# Side chains at the interface between a minibinder and an NlpC/P60 protein

The target, an NlpC/P60 domain-containing protein: MKWINKYLSCRYEDGARGPEMFDCWGLVREARHLHMGKRLLPSWGHVRNTDPREFTRAYRAEAVHMEVCQPEHGAIAAVMRGHICVHVALVVQAGGRLKILEINPSRGARCLPLSQWKRDHNTVIYYRDRE

The starting minibinder, 74 residues long: QLSEAEMERLIKEKYAEYLRLREEYLAAGGDPAIVDFMDAMPLAAANETDPERQVKMFSDMAAGMKELLALARQ

The site combined a target helix carrying Y59 and R60, strands carrying M80 and T123, and loops that included G82, H83 and N122. The binder's second helix lay against target Y59, R60 and M80, while its third ran from target K118 to H83.

Every structure and outcome described here was computed, and none was measured. Each mutant carried one substitution and was compared with the parent, meaning the best design up to that point.

## The far end of helix 3

Binder L71 only grazed target R53 and H83. With L71→E, the predicted effect was strongly positive, and this mutant became the parent. The glutamate formed a salt bridge with target R53, and elsewhere binder A44 came to rest on target I125. Pairing opposite charges where leucine had made little contact probably explained the gain.

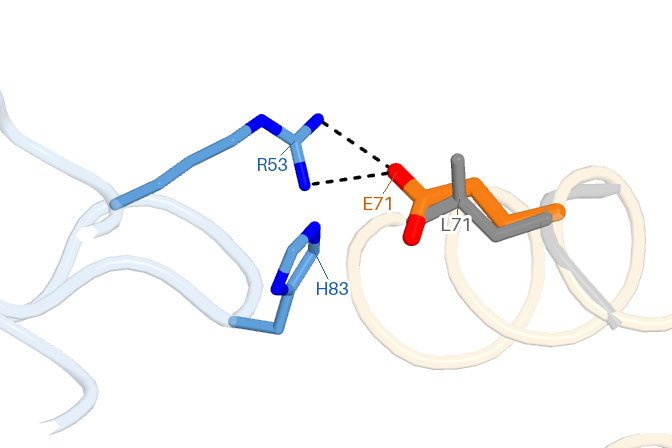
L71→E beside target R53 and H83, with the old side chain in gray, the new one in orange and target residues in blue. These views use one predicted model apiece and draw its polar contacts as dashes; only those that persist from model to model count as bonds in the text.

## The target helix and the K118 patch

In helix 2, binder F37 lay against target Y59, R60, A63 and M80. F37→K ranked far worse, and the binder could no longer be placed reliably. Lysine likely suited this largely nonpolar patch poorly, and would have brought a positive charge close to target R60.

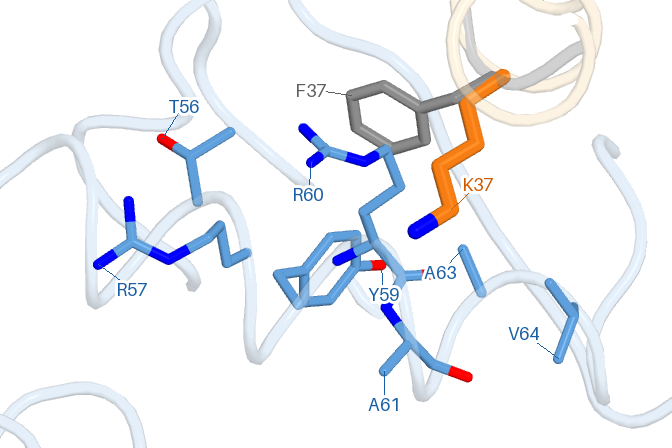
F37→K overlaid on the parent's pose, near target Y59, R60 and A63.

The binder's own R53, in helix 3, hydrogen-bonded to the backbone of target K118 and H121, and leaned on K118 despite their like charges. R53→K was predicted to impair binding. Lysine kept both backbone bonds and, along with binder M57, touched target N122. However, binder E48 lost its salt bridge to target K118, and binder A44 and K56 lost contact with target I125 and N122, respectively. Arginine may have held the surrounding interface in better register.

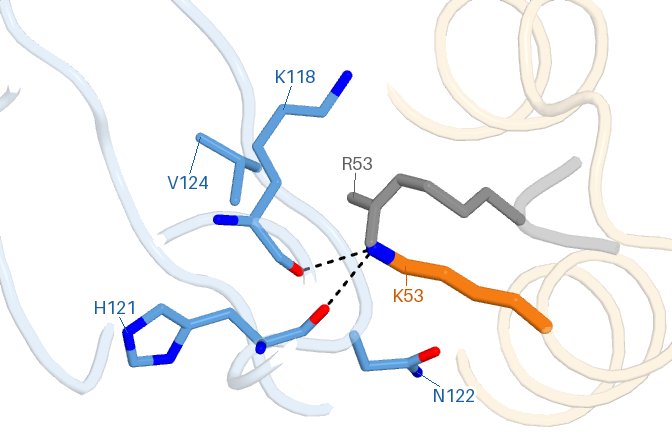
Binder R53→K among target K118, H121, N122 and V124.

## Helix 3 along the H83 loop

Binder G64 made only glancing contact with target G82 and H83. G64→F was expected to hurt badly. No dependable model of the complex emerged, possibly because the ring had no room between the helix and the target loop.

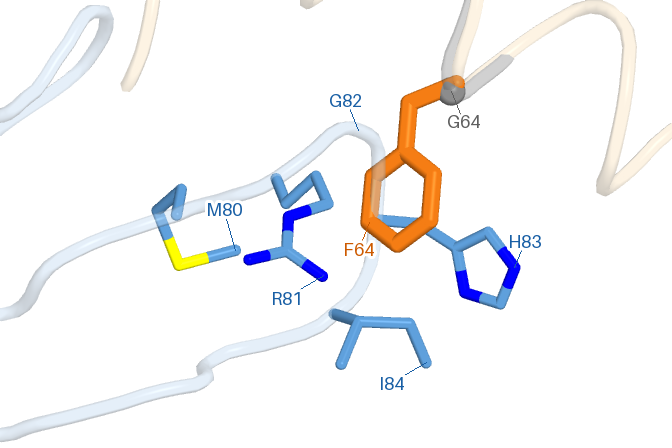
G64→F superimposed on the parent's pose, by target R81, G82 and H83.

G64→L put a branched aliphatic side chain at the same spot beside target G82 and H83. It ranked far worse, with the binding position uncertain. Leucine usually favors a helix more than glycine does, so crowding seemed a likelier cause than a weakened helix.

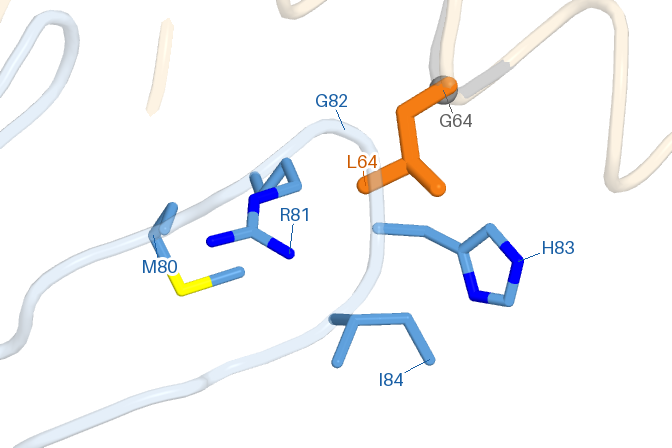
G64→L set on the parent's pose, next to target M80 through I84.

E71→Y replaced the binder glutamate paired with target R53. The predicted effect was strongly negative, and the chains had no convincing arrangement. Tyrosine can hydrogen-bond, but it is bulky and neutral, and the negative charge was probably missed.

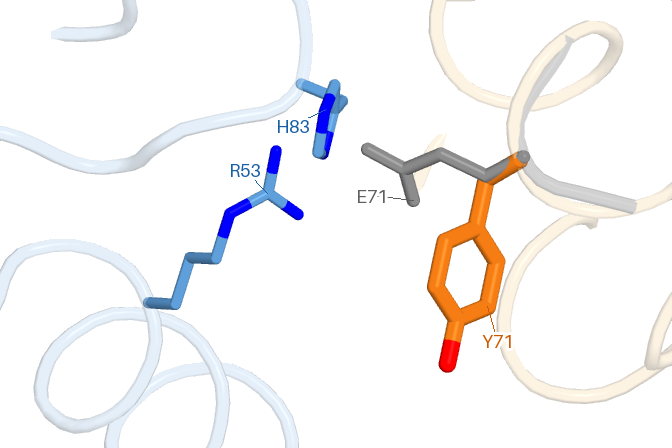
E71→Y overlaid on the parent's pose, with target R53 and H83.

G64→W installed the largest side chain where the binder's glycine skimmed target G82 and H83. This was predicted to impair binding severely, and gave no trustworthy placement. Together with phenylalanine and leucine, it suggested that the sparse contacts at position 64 reflected a close approach with little space to fill.

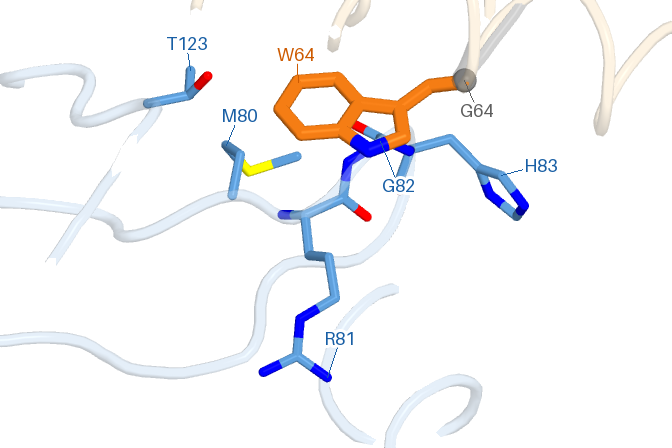
G64→W placed on the parent's pose, near target G82, H83 and T123.

## The binder loop and the I125 strand

Binder E48, in the loop between helices 2 and 3, formed a salt bridge with target K118. The E48→T mutant ranked far worse and could not be positioned with confidence. Short, neutral threonine cannot make that bridge, which may also have offset the repulsion between target K118 and binder R53.

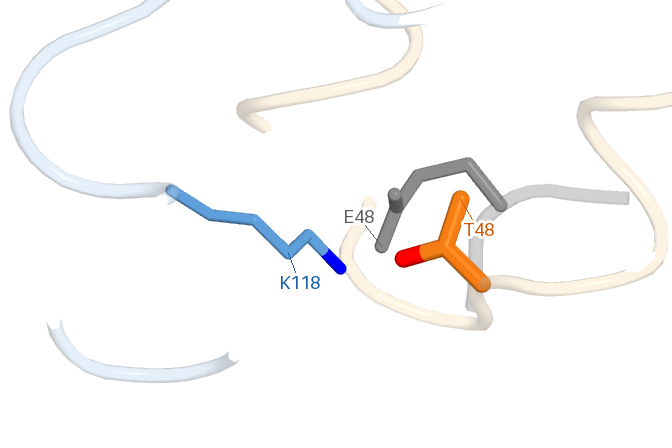
E48→T superimposed on the parent's pose, opposite target K118.

On helix 2, binder A40 rested against target I125. A40→E was expected to hurt considerably, and its contacts could not be reliably assigned. A longer, charged side chain probably fitted poorly against this hydrophobic strand residue.

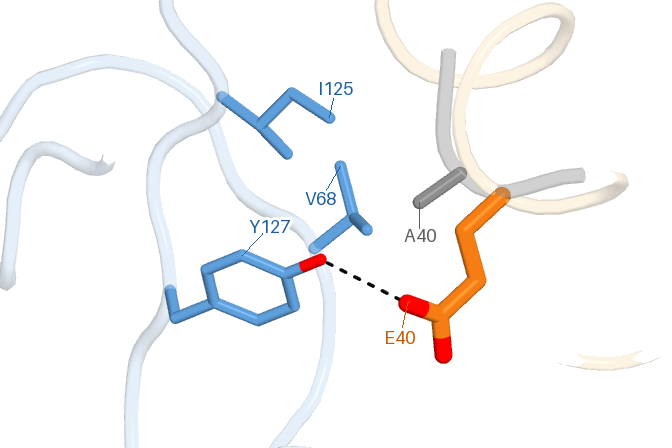
A40→E with target V68, I125 and Y127.

## Around target G82 and H83

Binder E67 sat against target H83 and had no salt bridge to the target. E67→T was predicted to improve binding and was carried forward alongside E71. Threonine touched the same histidine, so the contacts did not explain the gain. A compact, neutral residue may simply have been easier to accommodate.

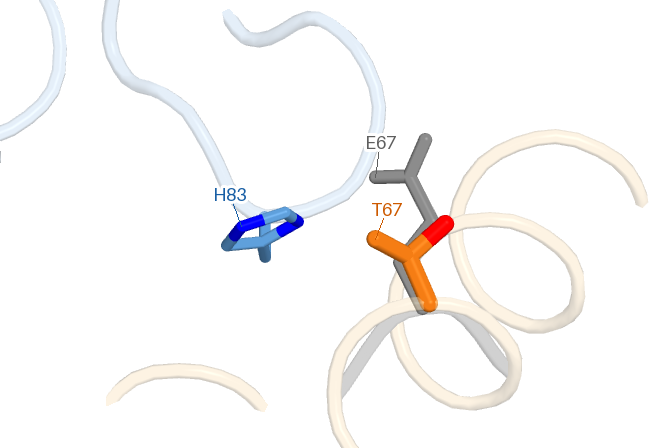
E67→T next to target H83.

Its neighbor, binder L68, also pressed on target H83. For L68→H, the predicted effect was large and negative, leaving the geometry of the complex in doubt. A polar ring was presumably a poor replacement for leucine's hydrophobic surface.

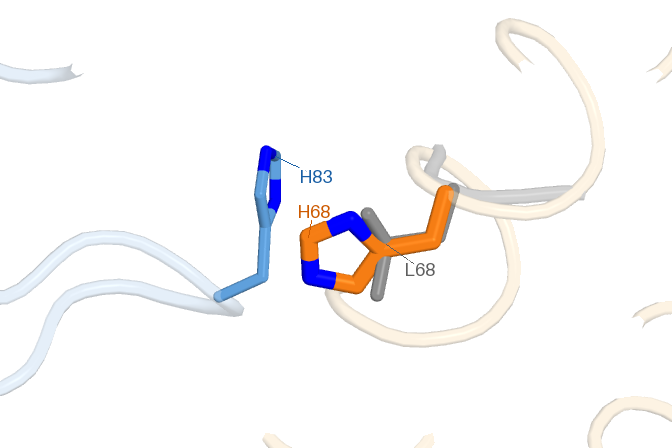
L68→H laid over the parent's pose, beside target H83.

Binder D60 touched target R81 and hydrogen-bonded to target T123 and the backbone of G82. D60→T ranked far worse, with no credible binding arrangement. Threonine's single hydroxyl probably could not serve both partners as the carboxylate had.

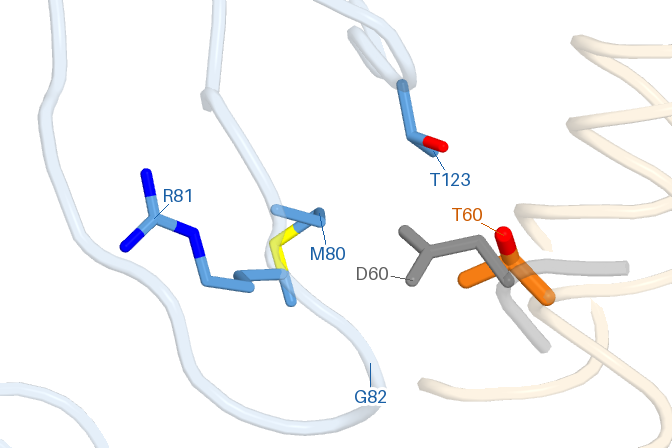
D60→T amid target M80, R81, G82 and T123.

## Helix 2 and the adjoining loop

E48→W put an aromatic ring system in place of the binder's salt bridge to target K118. It was predicted to impair binding greatly, and the binder's placement became unreliable. Since a small and a large neutral residue had both fared poorly here, lost charge was the simplest explanation.

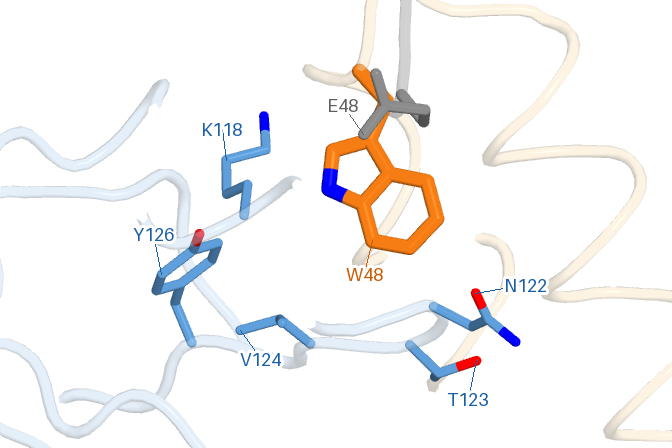
E48→W set on the parent's pose, near target K118, N122 and Y126.

F37→V shrank the binder side chain that spanned target Y59, R60, A63 and M80. The mutant ranked better and became the parent, retaining T67 and E71. Valine kept the first three contacts but no longer reached M80, and binder M41 lost touch with target M80 and I125. Those losses did not account for the improvement. Perhaps valine sat more comfortably against the target helix while, unlike lysine, keeping the position nonpolar.

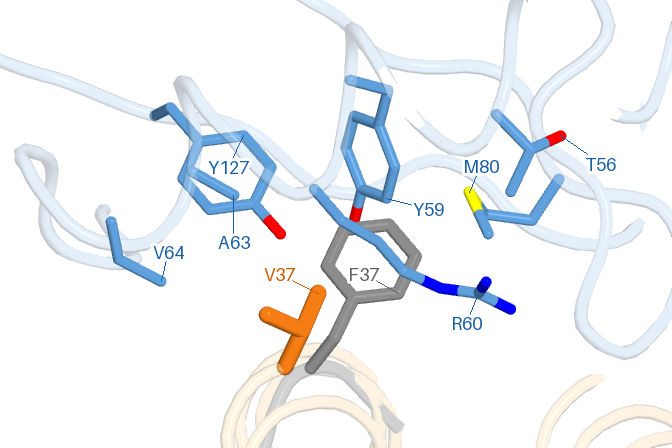
F37→V with target Y59, R60, A63 and M80.

A40→I enlarged the binder's nonpolar side chain facing target I125. The substitution was expected to hurt a great deal, and yielded no well-defined complex. With isoleucine faring poorly as glutamate had, limited space looked more important here than charge alone.

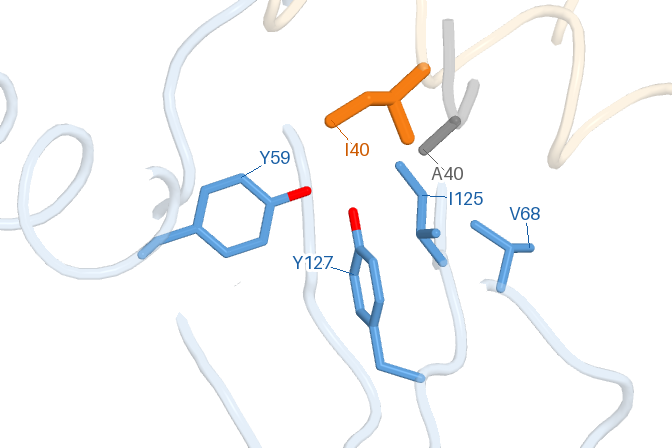
A40→I among target Y59, V68, I125 and Y127.

## Opposite target R53

E71→R reversed the charge on the binder's side of the salt bridge with target R53. It ranked far worse, and no reliable placement was found. The two arginines likely repelled each other, consistent with glutamate outranking every other residue tried here.

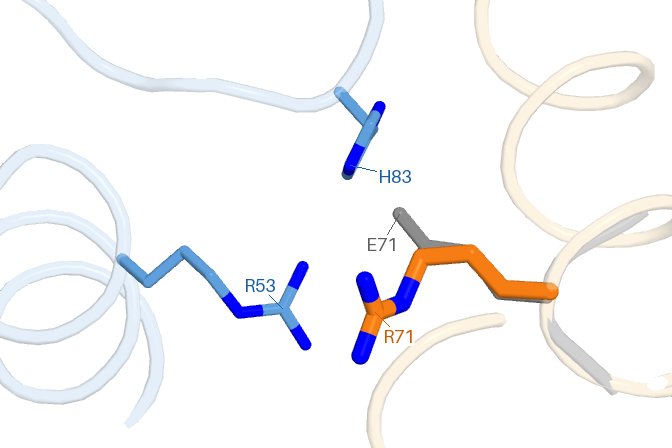
E71→R overlaid on the parent's pose, by target R53 and H83.

## What this target wants from a binder

The best design combined F37→V, E67→T and L71→E. It ranked far better than the start, and its interface was predicted with confidence.

Its sequence: QLSEAEMERLIKEKYAEYLRLREEYLAAGGDPAIVDVMDAMPLAAANETDPERQVKMFSDMAAGMKTLLAEARQ

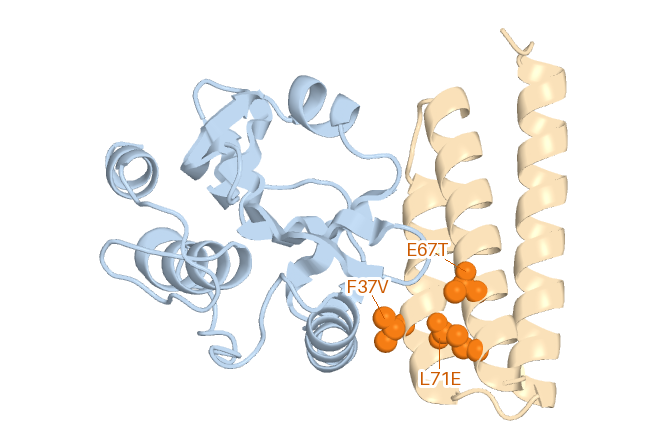
The whole final complex, with the target in pale blue, the binder in pale orange and side chains that differ from the start as orange spheres.

The predictions favored acidic binder residues at three points: E71 opposite target R53, E48 opposite target K118, and D60 between target T123 and the G82 backbone. At binder position 53, which bonded to the backbone of target K118, H121 and N122 in the final model, they preferred arginine to lysine.

Between these polar anchors, they favored modestly sized side chains. These were nonpolar valine at binder position 37 against the target helix, alanine at 40 against target I125, and threonine at 67 with hydrophobic leucine at 68 against target H83. Glycine ranked best at 64, although only large replacements were tried.

The changes to avoid, according to the predictions, were added bulk at binder positions 40 and 64, positive charge at 37 or 71, a polar ring at 68, and the loss of any of the three acidic anchors.